The target is the bacterial growth inhibitor PemK.

Target sequence: MGLSQYDVCLVQLDPTVGKEIKKTRPCLILSPDEMNEFSHTIIIAPMTTKDHLEIPTRIRTKFQKKIGWIALDQLGSIDKRRITKTLGAINRTCISKIKAVLKEMLID

Starting minibinder sequence: KISKKEFRKEFKKYLKEFFSFKIARRFFESGHGEELMRLLLSLGLIEPEEFEKALQRLERRYEEFLEKFR

This is the structural model for those sequences.
Amino acid sequence: MGLSQYDVCLVQLDPTVGKEIKKTRPCLILSPDEMNEFSHTIIIAPMTTKDHLEIPTRIRTKFQKKIGWIALDQLGSIDKRRITKTLGAINRTCISKIKAVLKEMLID
Amino acid sequence: KISKKEFRKEFKKYLKEFFSFKIARRFFESGHGEELMRLLLSLGLIEPEEFEKALQRLERRYEEFLEKFR
């Protein structure tokens, strides 16, 4: 499975103890291609359809004709085995905003 | 009393600090702190010669935040 930086993928969440329902969420791949190829884990940010106007770490974007938000506050590392499907690249116009938000949270 | 504008500024500052802590906790407690730093390097947000200093700074922020909420 080819995993590229800034691709959207579907990620399988861990089942809650005692529950049989599997959940998958769209997530944006943020880790560089080298990490995606050679590491057991990759770095993603989940995407949501809920509009959280007061949350400065969420970025509005359009993907496959639908509006969603990239939840950078939920940045995380996942095992690649949780990825069930890739859906293609995010709109390039949001990349600079992603970098700016990450800089504000983690560097500044 | 503070204005609504001032309150929103302080609230957003608080949210950024809180989310910085949550991200640091997630990565360092799982043993993936270096992967986080590799991401930041790949995005051009830190320079290669700054890698160890940036890692130490983020680890210190995380430890300081934990002390506040013991």

All structures and outcomes described here come from computation, and none has been measured experimentally.

The first variant combines S20W and L45V. The binder's Ser20, in helix 1, hydrogen-bonds to the backbone of target Met105, while its loop residue Leu45 rests against target Leu102 and Lys103. My prediction is that the pair weakens binding, so the starting design remains the reference for comparison. Trp20 reaches target Leu106 but forms no hydrogen bond, Val45 keeps only Lys103, and binder Arg61 loses its bonds to the Met105 and Leu106 backbone. Either the rigid indole or the shorter valine could be responsible.

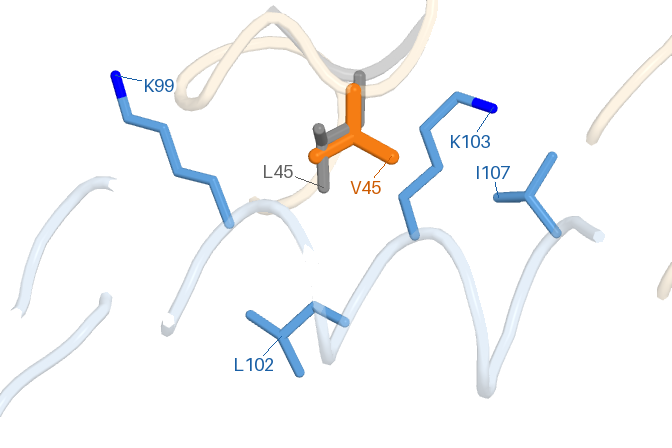
L45V, with the old side chain in gray, the new one in orange, and target Lys99, Leu102, Lys103 and Ile107 in blue. Each close-up shows one of several predicted models, with close polar atoms joined by dashes; the text counts only contacts that most of the models share.

F27I replaces a helix 1 ring that lies across target Ile43, Leu75, Gly76 and Ser77. With this substitution, predicted binding weakens sharply. Ile27 retains only Gly76, and binder Leu39 loses target Leu75. Glycine leaves the target strand exposed, and a broad, flat ring probably covers that surface in a way a branched side chain cannot.

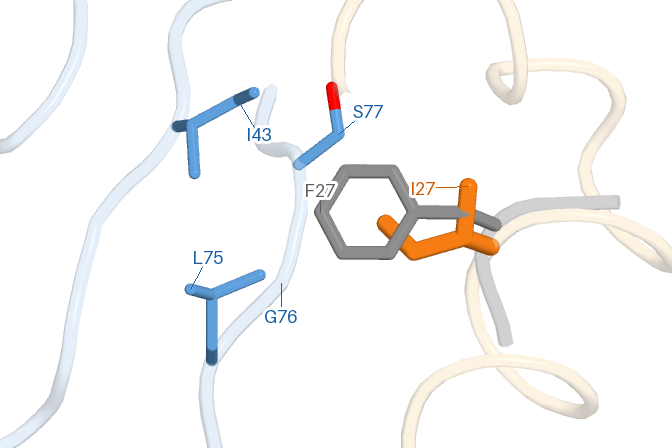
F27I beside target Ile43, Leu75, Gly76 and Ser77.

R38M changes a helix 2 arginine that leans on target Met35. The resulting binder is predicted to be comparable to the reference, and Arg38 stays. Met38 only grazes the target methionine, which suggests that neither this contact nor the positive charge contributes much.

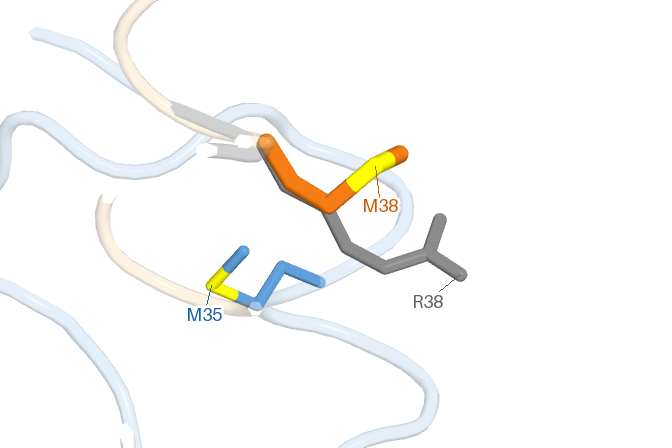
R38M next to target Met35.

I23V and S30K come together in helix 1. Binder Ile23 sits among target Asp73, Leu75, Met105 and Leu106, whereas Ser30 has no consistent partner. Computationally, this variant binds more favorably, and it becomes the reference. Val23 keeps the same neighbors, and Lys30 makes no lasting contact in this model. Elsewhere, binder Ser20, Arg26 and Glu35 gain packing against target Met105, Gln74 and Ile43, respectively, while binder His32 leaves target Ser77. The smaller valine may let the helix settle closer, though the two substitutions cannot be credited separately.

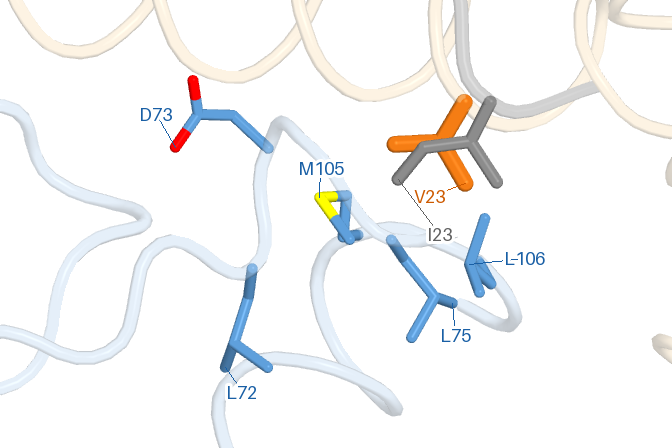
I23V among target Leu72, Asp73, Leu75, Met105 and Leu106.

V23L revisits that site, accompanied by E35Y in helix 2. Binder Glu35 touches target Met35 and Ile43 and hydrogen-bonds to Thr41 and Ser77. Given both substitutions, affinity is expected to decrease, and neither is kept. Leu23 loses target Asp73, and Tyr35 lies against Met35 and Thr41 without the glutamate's hydrogen bonds. Binder Lys30 and His32 now bond to target Ser77, apparently without making up the difference. The cost could lie in leucine's shape, the lost polar contacts, or both.

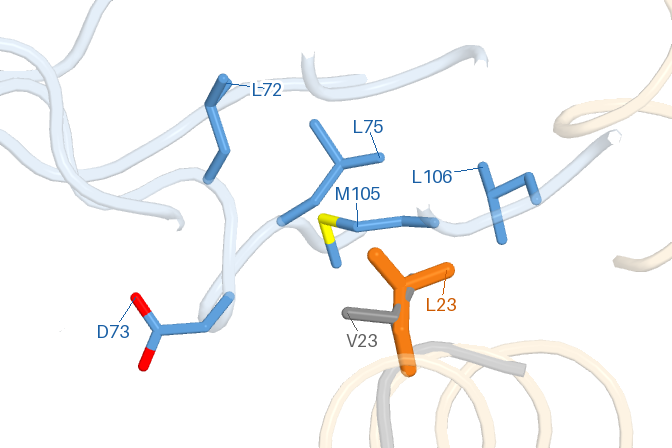
V23L with target Leu72, Asp73, Leu75, Met105 and Leu106.

S20M exchanges the helix 1 serine, which in the reference both touches target Met105 and bonds to its backbone. The modelled grip on the target tightens, and this variant becomes the reference. Met20 keeps the packing against Met105 and gives up the hydrogen bond. Binder Phe19 gains target Pro56 and Met105, and binder Lys22 forms a salt bridge with target Asp73, although other contacts lapse, including the bridge from binder Lys16 to target Glu104. A flexible, nonpolar side chain plausibly adapts to this surface more easily than the earlier tryptophan.

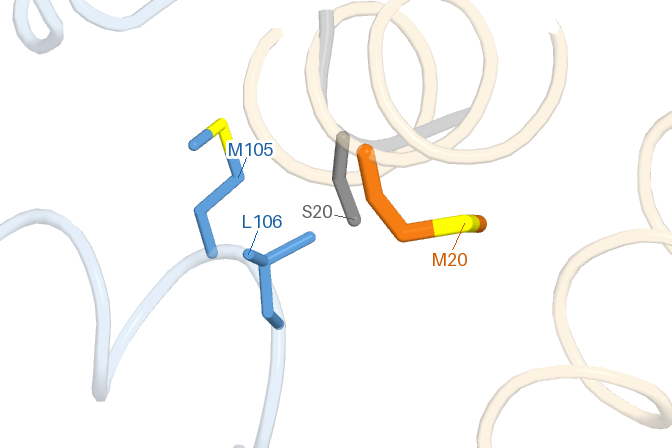
S20M alongside target Met105 and Leu106.

The next variant pairs L39Y with R61H. Binder Leu39, in helix 2, meets target Leu30, Ile43 and Leu75, and Arg61, in helix 3, hydrogen-bonds to the backbone of target Met105 and Leu106. I expect this combination to weaken binding greatly, and it is set aside. Tyr39 loses Leu75 but bonds to the Leu30 backbone and spreads onto target Ser31, Pro32, Met35 and Leu102. His61 has no stable partner, and binder Met20 comes off Met105. I suspect the missing arginine, although the tyrosine may also crowd its site.

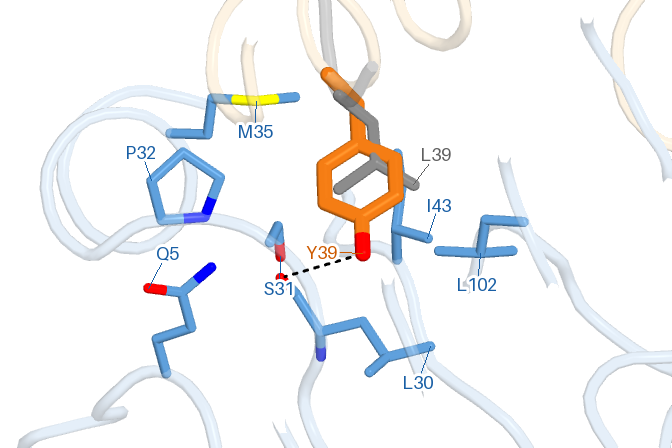
L39Y amid target Gln5, Leu30, Ser31, Pro32, Met35, Ile43 and Leu102.

K5E reverses a charge near the start of helix 1, where the lysine has no regular contact with PemK. With K5E, predicted binding holds steady, and the reference is unchanged. The glutamate finds no partner either, so the position is probably too remote for its charge to matter.

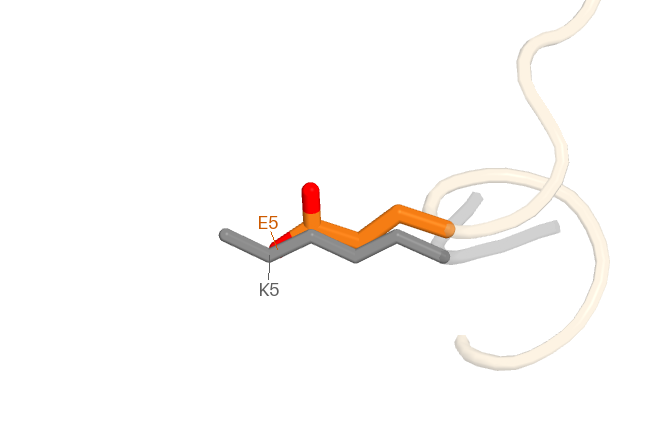
K5E, with no target residue near enough to be drawn.

L39F alters only the helix 2 leucine that contacts target Leu30, Ile43 and Leu75. This binder is modelled as roughly equal to the reference, so Leu39 is retained. Phe39 keeps those partners and adds target Ser31 and Leu102, while binder Leu40 loses target Ile107. The gains and losses may cancel. Since a ring is tolerated here, the earlier drop with L39Y and R61H more likely reflects the hydroxyl or the histidine.

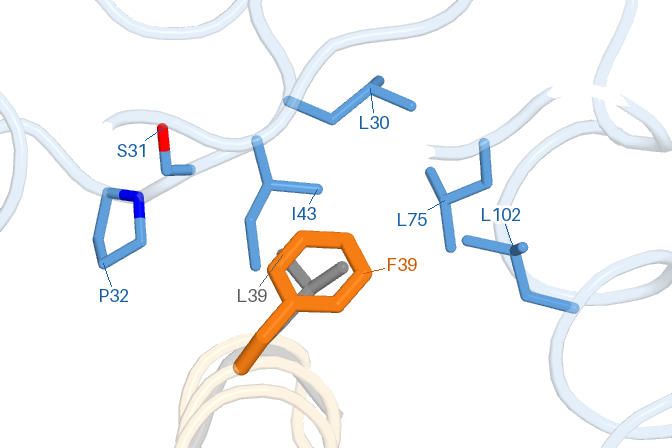
L39F against target Leu30, Ser31, Pro32, Ile43, Leu75 and Leu102.

R61Y, on its own, replaces the helix 3 arginine that bonds to the backbone of target Met105 and Leu106. Computationally, the variant binds far less favorably than the reference. Tyr61 makes no persistent contact, and the contacts that binder Phe19 and Lys22 gained with S20M disappear. Arginine is long and can donate hydrogen bonds to the exposed carbonyls at the end of the target's C-terminal helix. Neither tyrosine nor histidine reproduces that capping, which could explain both results.

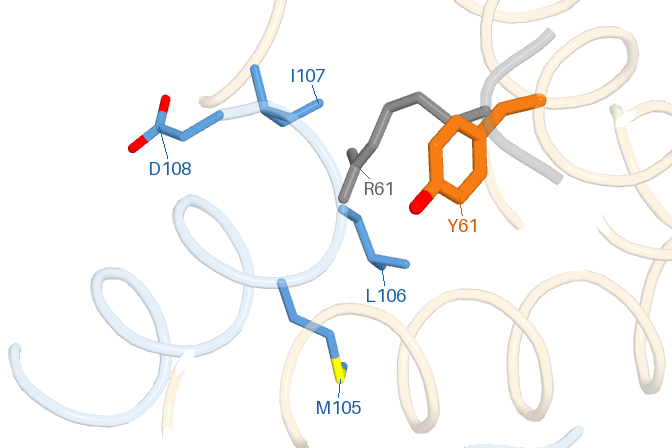
R61Y near target Met105, Leu106, Ile107 and Asp108.

L40F enlarges a helix 2 residue nestled against target Leu106 and Ile107. With phenylalanine here, affinity is predicted to fall, and the leucine stays. Phe40 touches the same residues, but helix 1 rearranges its contacts: binder Leu15 and Lys16 engage target Pro56, and Lys16 regains Glu104, while binder Phe19 loses Pro56 and Met105, and Lys22 loses Asp73. The extra bulk may tilt the binder into a less favorable seat.

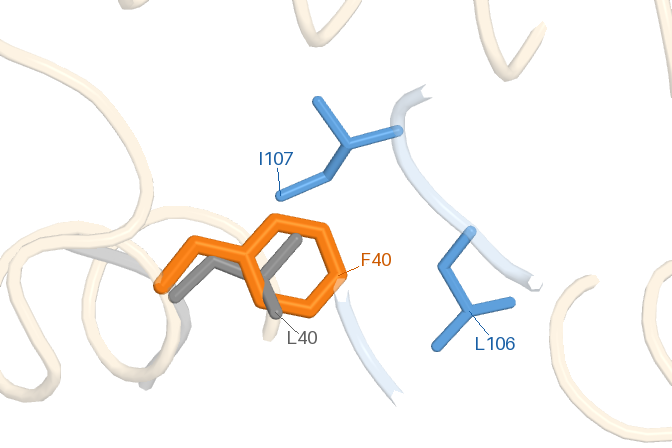
L40F beside target Leu106 and Ile107.

K16A and R57G remove two positive charges. Binder Lys16, in helix 1, only brushes target Glu104, Met105 and Asp108, and Arg57, in helix 3, bonds to the backbone of target Ile107. The predicted grip loosens markedly, and both substitutions are dropped. Ala16 has just a glancing contact with Met105, and Gly57 has no steady one. Losing another bond to the target's C-terminal backbone, while putting glycine into a helix, seems the likelier cause, but a contribution from K16A cannot be excluded.

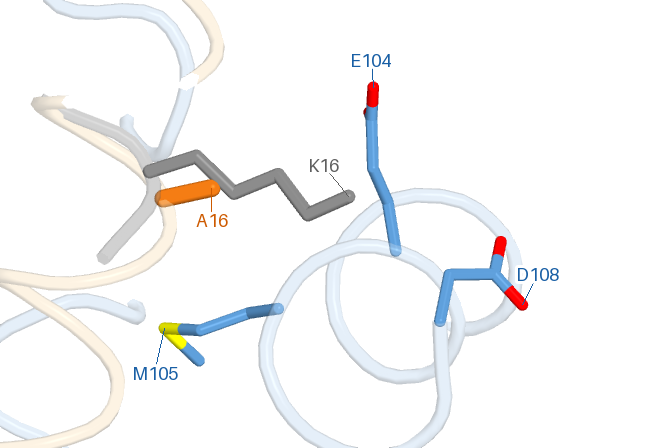
K16A with target Glu104, Met105 and Asp108.

V23P puts proline into helix 1, where the valine contacts target Asp73, Leu75, Met105 and Leu106. My prediction is that it weakens binding severely. Pro23 merely skims Asp73 and Leu75, and binder Phe19 loses target Ile55, Pro56 and Thr57. Proline lacks the amide hydrogen that would bond to the preceding turn, so it probably distorts the helix as well as filling the site poorly.

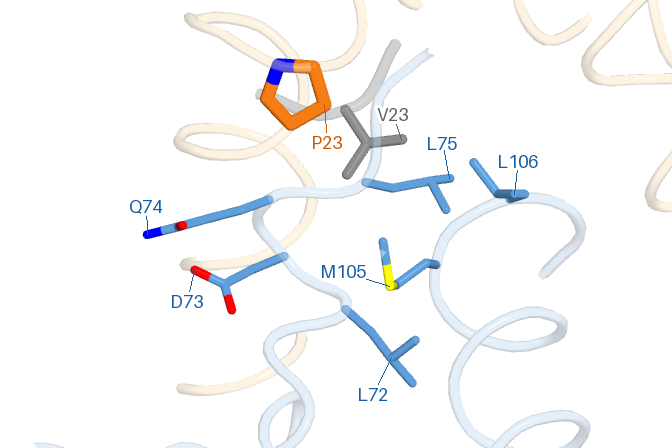
V23P facing target Leu72, Asp73, Gln74, Leu75, Met105 and Leu106.

F19A is combined with H32E. Binder Phe19, in helix 1, spans target Ile55, Pro56, Thr57, Asp73 and Met105, while His32, in helix 2, has no stable contact in the reference. With the pair, predicted binding improves, and this becomes the reference. Ala19 still touches Thr57, Asp73 and Met105, and Glu32 hydrogen-bonds to target Ser77 as binder Glu35 releases Ser77 and Ile43. Binder Leu15 and Lys16 settle onto Pro56, and Lys16 again bridges to target Glu104. Removing the ring may let helix 1 approach more closely, but the new hydrogen bond could equally account for the gain.

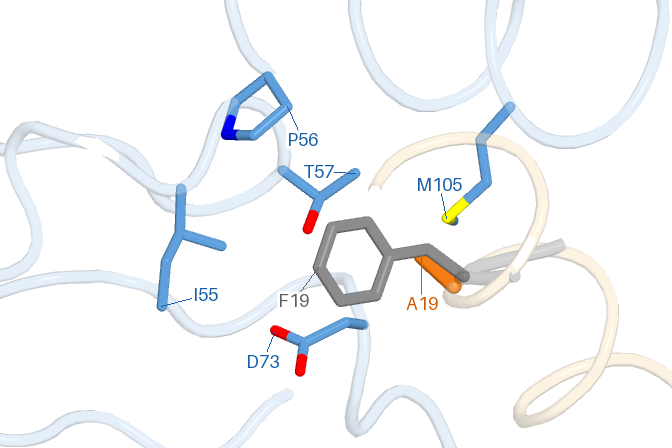
F19A among target Ile55, Pro56, Thr57, Asp73 and Met105.

K12R keeps the charge of a helix 1 lysine that lies against target Pro56. The variant is predicted to be on a par with the reference and is not adopted. Arg12 trades that packing for a hydrogen bond to the backbone of target Glu54, while binder Lys22 comes near the like-charged target Arg58. These changes appear to balance.

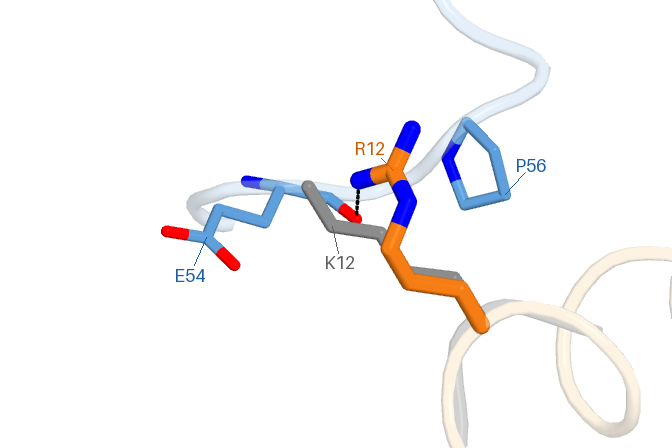
K12R next to target Glu54 and Pro56.

L36F changes a helix 2 leucine that is only in light contact with target Leu75 and Leu106. Computationally, this variant binds much less favorably than the reference. Phe36 now presses on Leu106, but binder Val23 loses target Met105 and Leu106, and binder Leu40 also loses Leu106. The ring probably acts as a wedge, making its own contact at the expense of its neighbors'.

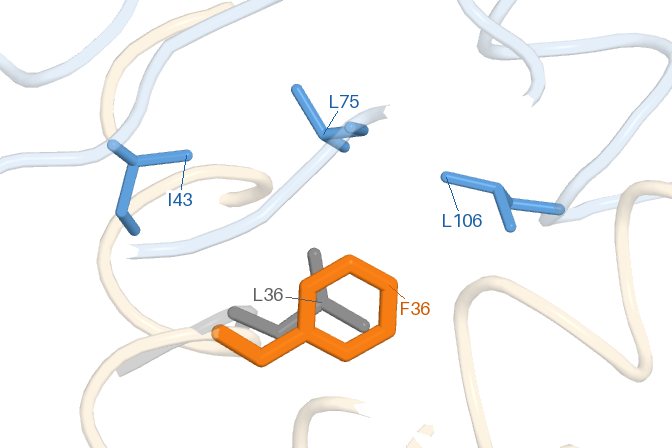
L36F near target Ile43, Leu75 and Leu106.

The best design overall is therefore the variant that introduces F19A and H32E on top of S20M, I23V and S30K. It is predicted to bind far better than the starting design, and its interface is modelled with confidence.

Final sequence: KISKKEFRKEFKKYLKEFAMFKVARRFFEKGEGEELMRLLLSLGLIEPEEFEKALQRLERRYEEFLEKFR

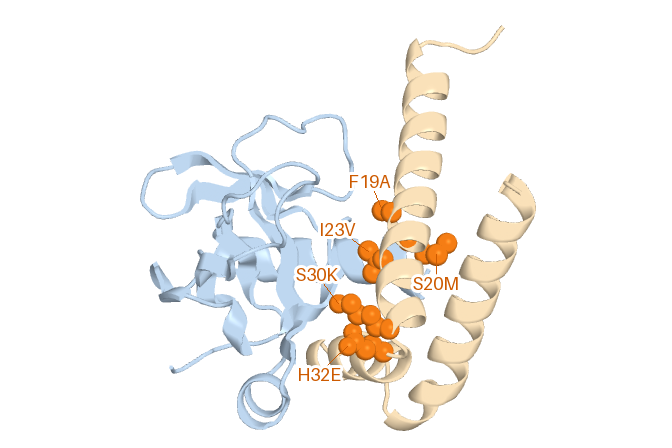
The final complex, with PemK in pale blue, the binder in pale orange, and the side chains that differ from the start as orange spheres.

The predictions favor a binder that holds PemK's C-terminal segment through both packing and backbone hydrogen bonds. Arginines at binder positions 61 and, less certainly, 57 supply the bonds to the backbone from Met105 to Asp108. A flexible Met20, a compact Val23 and Leu40 cover target Leu75, Met105, Leu106 and Ile107. Binder position 27 favors a flat aromatic ring over target Ile43, Leu75 and Gly76, position 39 accepts leucine or phenylalanine, and Leu45 extends the packing along the target helix.

Around this core, the favored design sets Lys16 and Lys22 against target Glu104 and Asp73, Lys30 and Glu32 against target Ser77, and a small residue at position 19, although the evidence for Ala19, Lys30 and Glu32 comes only from paired substitutions. Binder positions 5, 12 and 38 tolerate the changes tried. The predictions argue against removing the helix 3 arginines or the ring at 27, putting proline at 23, or adding aromatic bulk at 36 or 40, where a larger side chain seems to unsettle contacts elsewhere.